# Side-chain edits in a nanobody designed against the acetolactate synthase small subunit

The target was the acetolactate synthase small subunit from Coriobacteriia, or possibly one domain of it: MDKVLSVENFTLSIIVANRAGALSRVTGLFSRRGYNIDTLTVSPMVEDVTMSRIIMTSSGDEATRKQIIKQLDKLFDVKEVKLI

The starting binder was a nanobody (VHH): DVQLVESGGGLVQAGGSLGLSCAASGTTYKIFMPGWYRQAPGKQREMVATSYSDGTLYYADSAKGRFTISRDNAKNTVYLQMNSLKPEDTAVYYCNYLFDIGGGEYQLYWGQGTQVTVSS

This is the structural model for those sequences.
């Protein structure tokens, strides 16, 4: 069975707890797995200053994107991951 | 205003060594997470090495044991020492920095890249 893998750019919105090491653990997942990061910004959430939103663009095929989301959802600090 | 400039690229024989540097200028922002990436023609850009503020280092499998990332926070400079170079290491090498820009905000910046060519 031939599988065609198409590398696509995608953007994630990640809501994380504002605690020491949270950003490092999120970005460390990407570094540990060798995933690409094209852009990344972090801001505290106005609605809840104990949380921050990470807006990240990355690239990869569909399997890579699904794995990234799955791994991010497992992190203790991560409250939500959405493809946007 | 913020600029990241890579240097140290060039042509080297297989088995040789090169040291890359990446200097940040135009800012007093605190470096949070510098990294080195590379892109060969027709390939996706890939992570080579990343240095974290807690001292943790990550290397791509292709770089482990041969490449060393280090940093000099006083100079806002990150380095990549590349030893035992192979033709497969030929690529444009990019640095990036995730800066702490204040108020709980962070932003990633990229350099322009430096060419490394490894001849057999």
């Amino acid at each position: 069975m031939d599988k065609v893998l198409s590398v696509e750019n995608f953007t994630l919105s990640i809501i994380v707890a504002n605690r020491a090491g949270a950003l490092s653990r999120v970005t460390g997942l990407f570094s540990r797995r060798g995933y690409n990061i094209d852009t990344l910004t972090v801001s505290p959430m106005v609605e809840d200053v104990t949380m921050s939103r990470i807006i990240m663009t990355s690239s990869g095929d569909e399997a890579t994107r699904k794995q990234i989301i799955k791994q991010l959802d497992k992190l203790f600090d991560v409250k939500e991951v959405k493809l946007i | 205003d913020v600029q990241l400039v890579e240097s140290g690229g060039g042509l080297v024989q297989a088995g040789g060594s090169l040291g890359l540097s990446c200097a940040a200028s135009g800012t007093t922002y605190k470096i949070f997470m510098p990294g080195w990436y590379r892109q060969a023609p027709g390939k996706q850009r890939e992570m080579v090495a990343t240095s974290y503020s807690d001292g943790t280092l990550y290397y791509a499998d292709s770089a482990k044991g041969r490449f060393t990332i280090s940093r000099d926070n006083a100079k806002n400079t990150v380095y990549l020492q590349m030893n035992s170079l192979k033709p497969e290491d030929t690529a444009v090498y990019y640095c990036n920095y995730l800066f702490d820009i204040g108020g709980g905000e962070y932003q990633l910046y990229w350099g322009q890249g430096t060419q490394v060519t490894v001849s057999s």

The site combined a helix, running through target Leu23 to Arg32, with a strand from target Asp38 to Pro44. In the starting design, the binder's CDR1 and CDR2 faced the helix. Its CDR3 lay along the strand, where binder Tyr106 and Leu108 made main-chain hydrogen bonds with target Val42 and Leu40, and its framework Arg45 formed a salt bridge with target Asp38.

Residues were numbered sequentially along each chain, without an antibody scheme. All structures and effects on binding were computational predictions, and none was measured.

## Round 1. F32R+M33W+L108V

Predicted affinity fell sharply with F32R+M33W+L108V, and the edits were dropped. Binder Phe32 and Met33 in CDR1 had rested on target Leu23 and Thr27, while binder Leu108 had covered target Thr39 and Leu40. The variant could not be placed reliably. Added charge and bulk at the helix, or a shorter side chain at the strand, may have spoiled the fit, but their effects could not be separated.

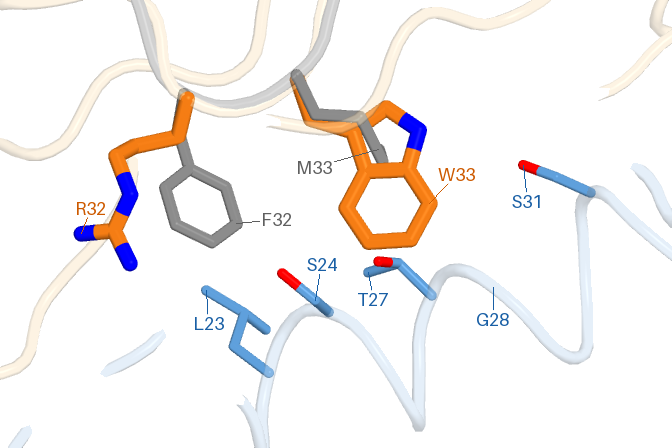
M33W and F32R laid onto the earlier pose near target Leu23, Ser24 and Thr27, with old side chains in gray, new ones in orange and target residues in blue. The close-ups each come from a single predicted structure, whose polar contacts are dashed; the text counts only contacts that most of the models share.

## Round 2. Y52R

As far as predicted binding went, Y52R was highly detrimental, so the starting design stood. Binder Tyr52 in CDR2 had lain across target Ser24, Thr27, Gly28 and Ser31, hydrogen bonding to Thr27 and to the backbone of Thr27 and Gly28. With arginine, no dependable binding geometry emerged. A long, charged side chain probably suited this patch of small, uncharged residues poorly.

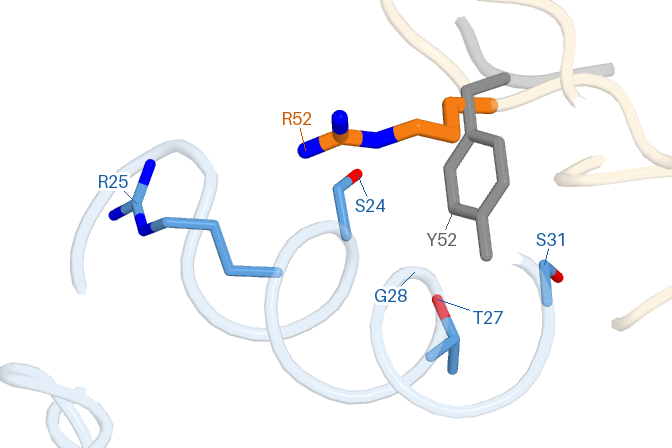
Y52R laid onto the earlier pose beside target Ser24, Arg25, Thr27, Gly28 and Ser31.

## Round 3. G103R

When G103R was modeled, the complex was stabilized, and the variant became the best design so far. Binder position 103, in CDR3, only grazed target Pro44 as either glycine or arginine. The contacts therefore did not explain the gain, although replacing glycine might have restricted the loop's flexibility.

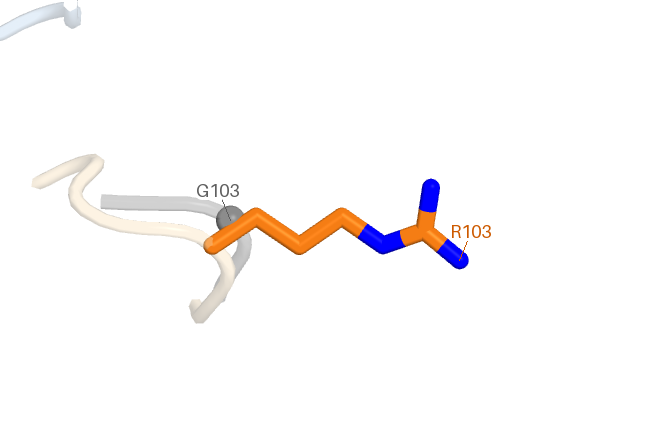
G103R, with no target residue close enough to be drawn.

## Round 4. Y52L+L98P+Y106Q

Against the best design so far, Y52L+L98P+Y106Q was predicted to lose heavily on binding and was set aside. Binder Tyr52 had hydrogen bonded to the helix, Leu98 had touched target Leu23 and Leu40, and binder Tyr106 had spanned target Leu23 and Val42. No trustworthy complex was obtained afterwards. Proline can distort a strand and glutamine offers little nonpolar surface, but no single edit could be blamed.

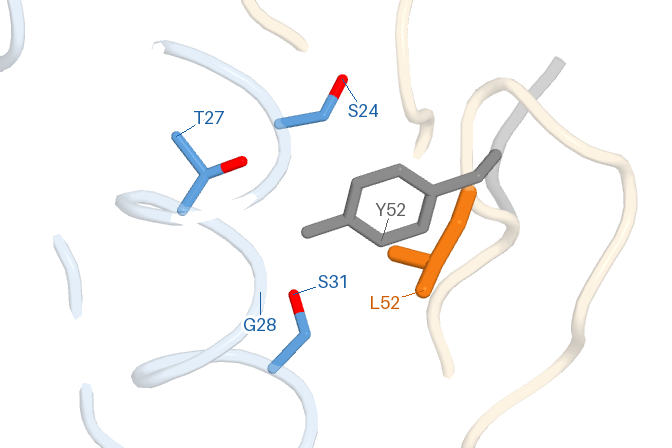
Y52L superimposed on the earlier pose with target Ser24, Thr27, Gly28 and Ser31.

## Round 5. Q107D

The computed affinity of Q107D was down by a wide margin, and glutamine was retained. Binder Gln107 had leaned on target Thr41, between the CDR3 residues that paired with the target strand. The aspartate variant had no reliable placement. A short, negatively charged side chain may have been costly here, particularly as aspartate tends to disfavor strands.

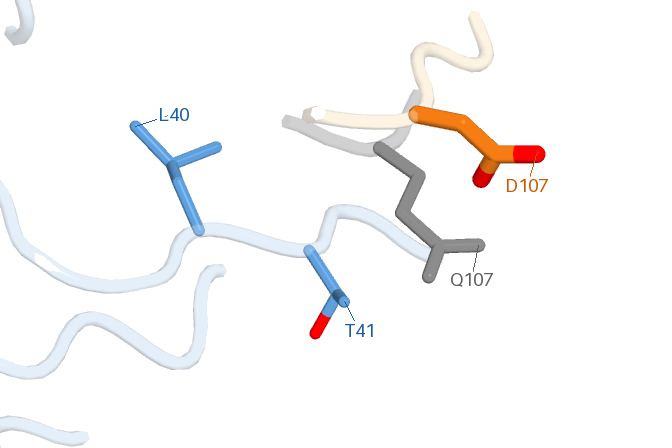
Q107D laid onto the earlier pose next to target Leu40 and Thr41.

## Round 6. Y58I

For binding to the target, Y58I was computed to be detrimental and was not kept. Binder Tyr58 in CDR2 had packed against target Ser31 and Arg32, whereas isoleucine made no lasting contact. Binder Tyr52 also lost hydrogen bonds to target Ser31 and the Thr27 backbone, and binder Leu98 left target Leu40. Isoleucine apparently lacked the reach of the aromatic ring.

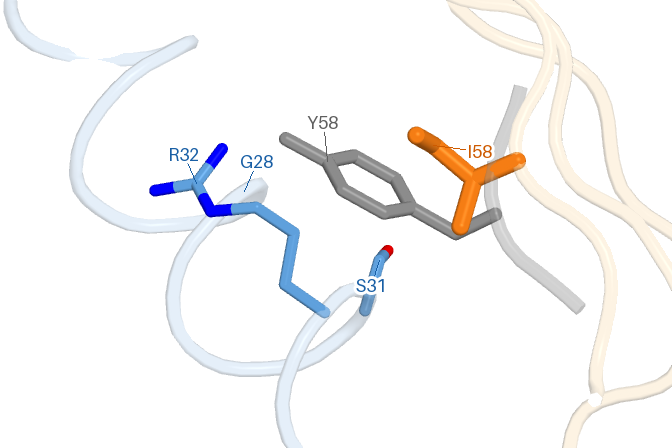
Y58I with target Gly28, Ser31 and Arg32.

## Round 7. Y106F

Modeling Y106F destabilized the complex, so the G103R design remained in place. Binder Phe106 preserved the tyrosine's packing on target Leu23 and Val42 and its main-chain bond to Val42. Elsewhere, binder Tyr52 lost its hydrogen bond to target Ser31. Contacts at the edited position offered no explanation for the decline.

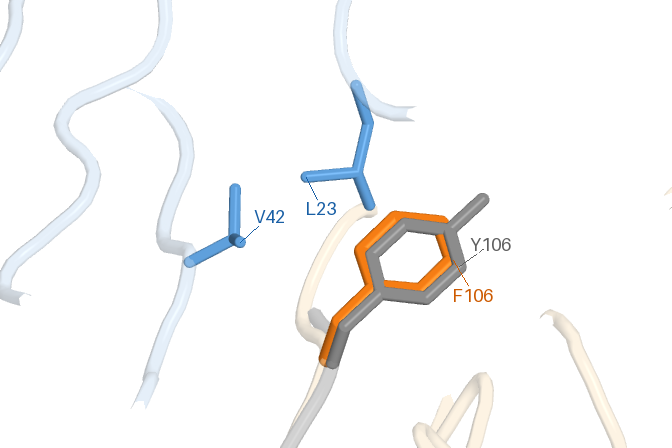
Y106F beside target Leu23 and Val42.

## Round 8. Y52L

Y52L was predicted to beat the best design so far on binding and was carried forward with G103R. Binder Leu52 gave up the tyrosine's hydrogen bonds and packed only against target Gly28. However, binder Ser53 gained a hydrogen bond to target Ser24 and binder Leu108 reached target Ile37, although binder Leu98 lost target Leu23.

The smaller side chain may have let neighboring residues settle more favorably. The result also suggested that the loss in round 4 depended on the edits accompanying Y52L.

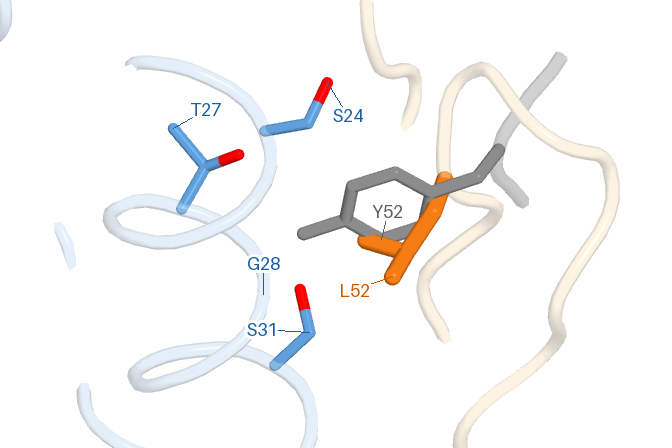
Y52L facing target Ser24, Thr27, Gly28 and Ser31.

## Round 9. E105L+Y106S+L108Y

Expected affinity dropped steeply with E105L+Y106S+L108Y, which was discarded. Binder Glu105 had only brushed target Val42 to Pro44, but binder Tyr106 and Leu108 had supplied both packing and backbone pairing along the strand. The variant's position on the target was uncertain. Removing the ring at 106 or crowding 108 could have disrupted the pairing, though neither change was isolated.

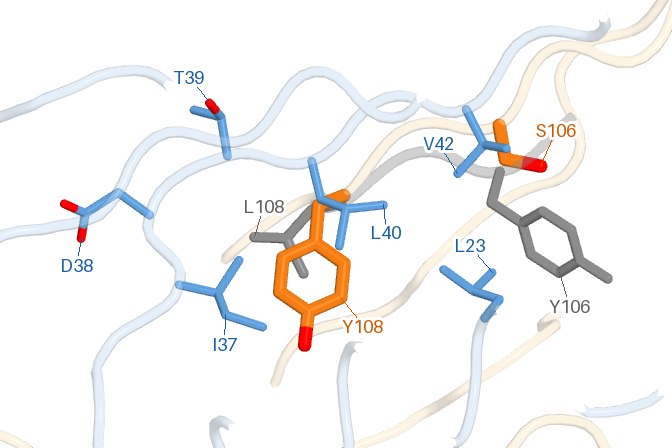
L108Y and Y106S with target Leu23, Ile37 to Leu40, and Val42.

## Round 10. L52F

In terms of modeled binding, L52F was detrimental, and leucine stayed. Binder Phe52 extended its packing from target Gly28 to Ser24 and Thr27, but binder Ser53 lost its hydrogen bond to target Ser24. That bond had also been absent with tyrosine, suggesting that a ring at 52 made its broader contact at its neighbor's expense.

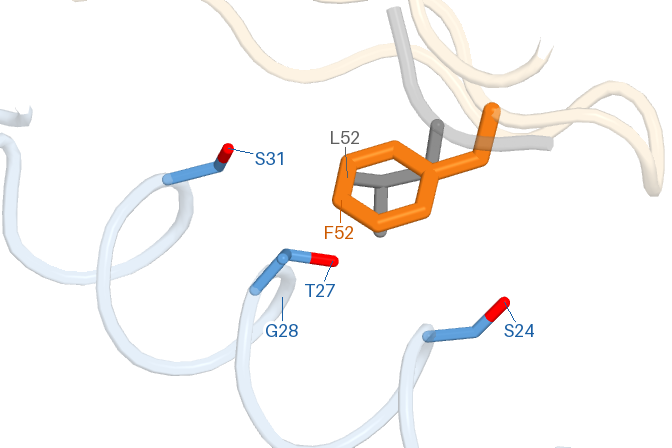
L52F against target Ser24, Thr27, Gly28 and Ser31.

## Round 11. F32Y+S53A+Y106N

When F32Y+S53A+Y106N was modeled, the complex was greatly destabilized, and the edits were rejected. Binder Phe32 had packed on target Leu23 and Ser24, whereas tyrosine scarcely reached Leu23. Binder Ala53 lacked the hydroxyl that had bonded to target Ser24, while binder Asn106 kept the tyrosine's contacts.

Binder Met33 and Leu98 gained helix contacts, but packing on target Gly34, Ile37 and Leu40 was lost. A poorer fit around target Leu23 and Ser24 was a plausible shared cause.

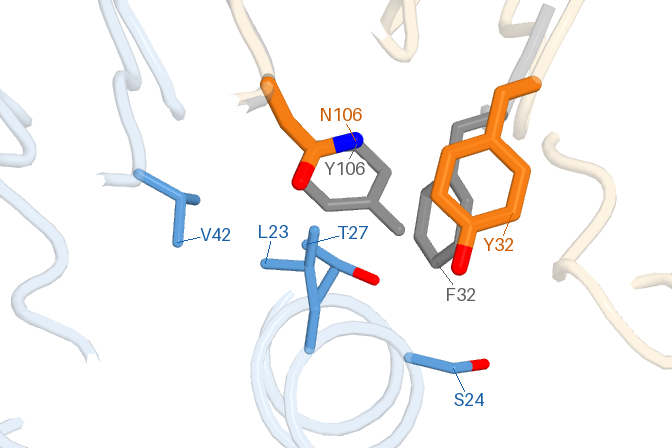
Y106N and F32Y near target Leu23, Ser24, Thr27 and Val42.

## Round 12. P34A+I101L+Y106F

Against the best design so far, P34A+I101L+Y106F won on predicted binding, and all three edits joined Y52L and G103R. Binder positions 34 in CDR1 and 101 in CDR3 had no persistent target contact before or after. Binder Phe106 retained the interactions with target Leu23 and Val42, while binder Leu52 eased away from target Gly28.

The contacts did not account for the gain. Since Y106F alone had been unfavorable in an earlier background, an indirect effect on loop shape was possible, but no individual edit could be credited.

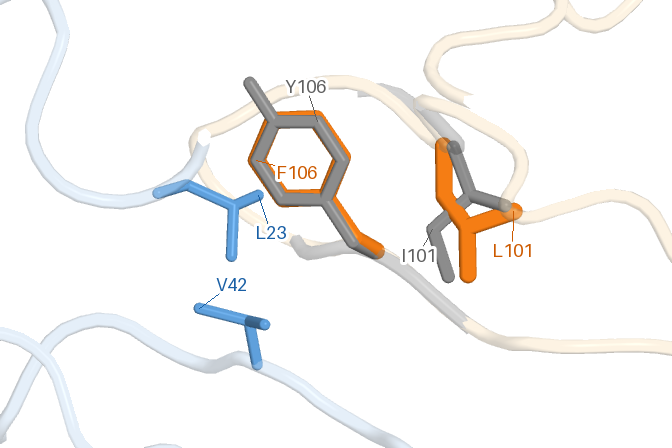
Y106F and I101L, shown with target Leu23 and Val42.

## Round 13. Q107Y

Predicted affinity was essentially flat with Q107Y, which was not adopted. Binder Tyr107 rested on target Thr41 as glutamine had. Binder Gln44 gained a hydrogen bond to target Ser59 and binder Glu105 met target Ser43, while the bond to target Ser24 and packing on target Ile37 disappeared. These changes may have balanced out, at a position that tolerated a large neutral residue better than aspartate.

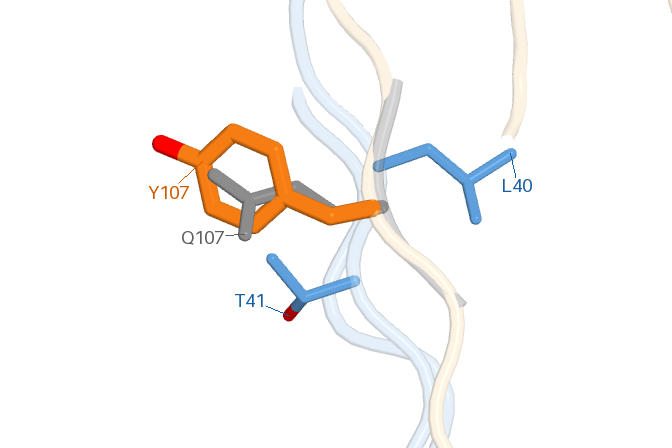
Q107Y alongside target Leu40 and Thr41.

## Round 14. F32L+S53N+G104T

As far as computed binding went, F32L+S53N+G104T was strongly detrimental and went no further. Binder Leu32 held target Leu23 but lost Ser24, and binder Asn53 did not reproduce the serine's hydrogen bond. Binder Thr104, like glycine, made only glancing contacts, now also with target Asn18 and Ser52. Despite some gains elsewhere, binder Met33 lost target Thr27. As in round 11, a loosened hold on the helix may have contributed.

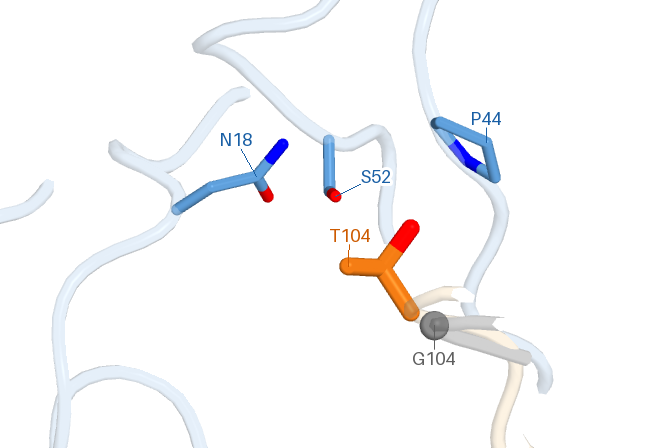
G104T near target Asn18, Pro44 and Ser52.

## Round 15. F106Y

The modeled complex was largely unaffected by F106Y, so phenylalanine remained. Both rings at binder position 106 packed on target Leu23 and Val42, with the same backbone bond. The hydroxyl seemed to matter little in this background, and the preference for tyrosine in round 7 evidently depended on the surrounding sequence.

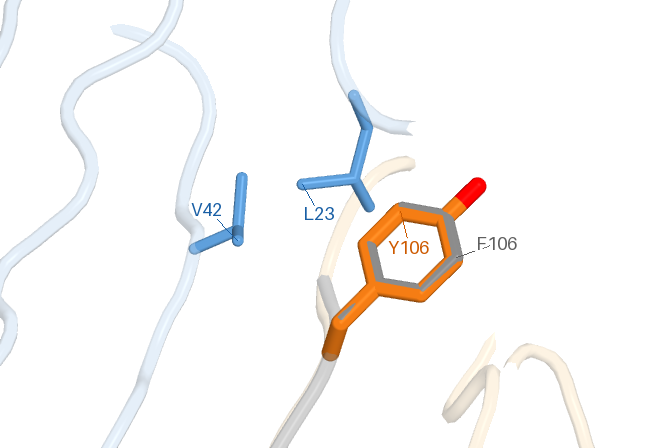
F106Y with target Leu23 and Val42.

## Round 16. F106L

F106L was expected to lose on binding to the best design so far and was left out. Binder Leu106 still touched target Leu23 and Val42 and kept the backbone pairing. However, binder Ser53 lost its bond to target Ser24, and binder Leu108 lost target Ile37. An aromatic ring may have filled the space between helix and strand more fully, supporting these other contacts.

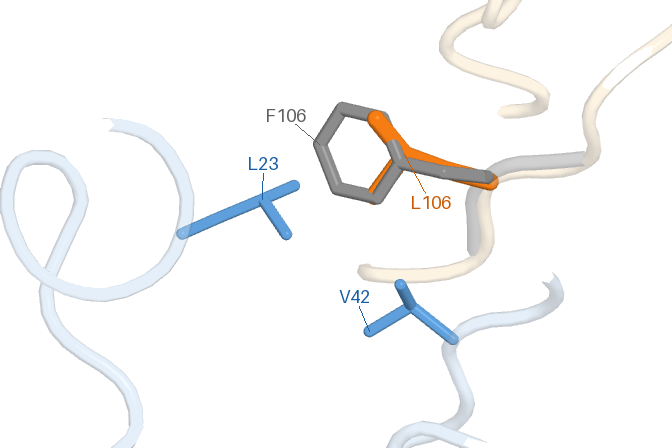
F106L next to target Leu23 and Val42.

## Round 17. F32T+Y58W+G104N

Computed affinity was far lower with F32T+Y58W+G104N, and none of the edits was kept. Binder Thr32 lost the phenylalanine's packing on target Leu23 and Ser24. Binder Trp58 still covered target Ser31 and Arg32, and binder Asn104 remained peripheral. Among other rearrangements, the hydrogen bond to target Ser24 and packing on target Gly34 and Ile37 vanished. Loss of the CDR1 ring was a plausible cause, but was not tested alone.

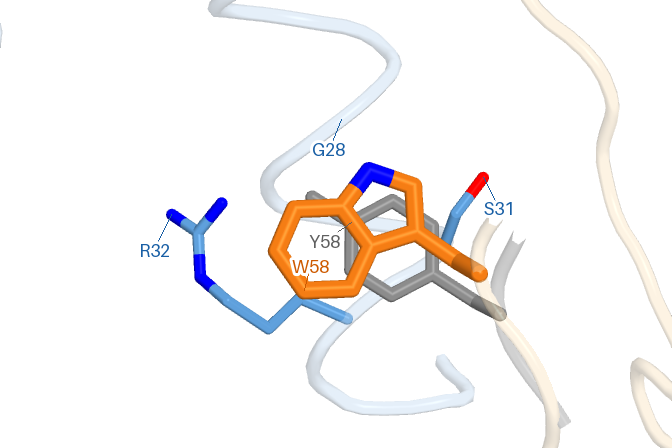
Y58W beside target Gly28, Ser31 and Arg32.

## Round 18. L52I

For predicted binding, L52I was severely detrimental, and leucine was retained. Binder Leu52 had only skimmed the helix, whereas isoleucine packed on target Ser24 and the nanobody shifted. Binder Phe32, Met33 and Tyr37 found new helix contacts, but the salt bridge from binder Arg45 to target Asp38 broke, and framework packing on target Val7 and Gly34 was lost. Branching closer to the backbone may have been incompatible with the previous orientation.

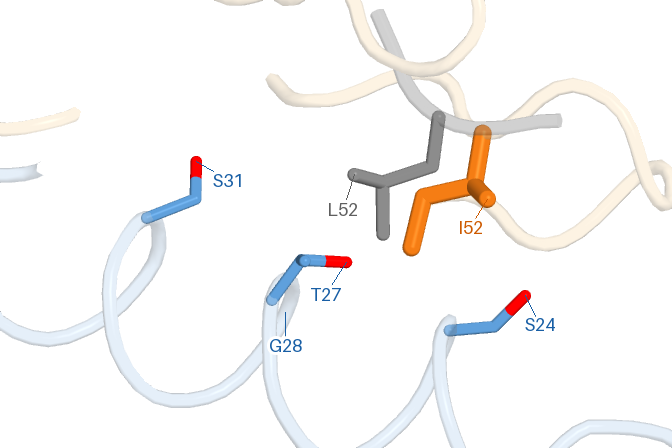
L52I with target Ser24, Thr27, Gly28 and Ser31.

## The resulting design and the preferences of the site

The best design overall came from round 12 and carried P34A+Y52L+I101L+G103R+Y106F. It had a confidently modeled interface and was predicted to bind far better than the start.

Its sequence was: DVQLVESGGGLVQAGGSLGLSCAASGTTYKIFMAGWYRQAPGKQREMVATSLSDGTLYYADSAKGRFTISRDNAKNTVYLQMNSLKPEDTAVYYCNYLFDLGRGEFQLYWGQGTQVTVSS

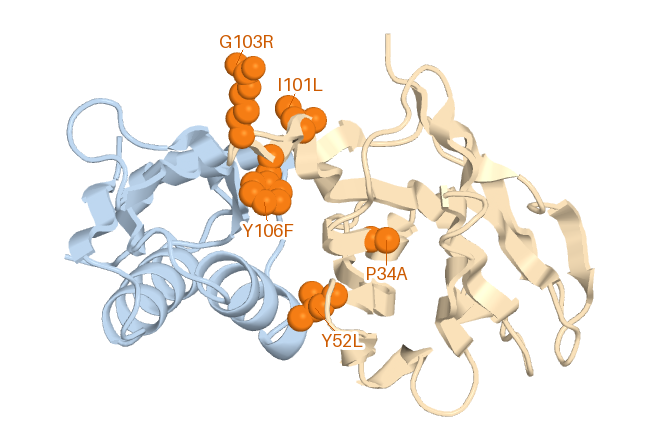
The whole final complex, with the target in pale blue, the binder in pale orange and side chains that differ from the start as orange spheres.

Along the target strand, the predictions favored backbone pairing from binder positions 106 and 108 to target Val42 and Leu40. Binder position 106 did best with phenylalanine or tyrosine, and 107 accepted glutamine or tyrosine but not aspartate. Leu108 supplied nonpolar packing and was replaced only in unfavorable combinations. The binder's framework added the Arg45 salt bridge, while Arg103 was favored for reasons the contacts did not reveal.

At the target helix, the predictions favored leucine at binder position 52 and the reach of Tyr58. The best design also kept binder Phe32 against target Leu23 and the hydroxyl of binder Ser53 on target Ser24, although both were edited only in combinations. The models argued against arginine, isoleucine or aromatic rings at binder position 52, isoleucine at 58 and leucine at 106, and more generally against extra local packing that came at the cost of contacts elsewhere.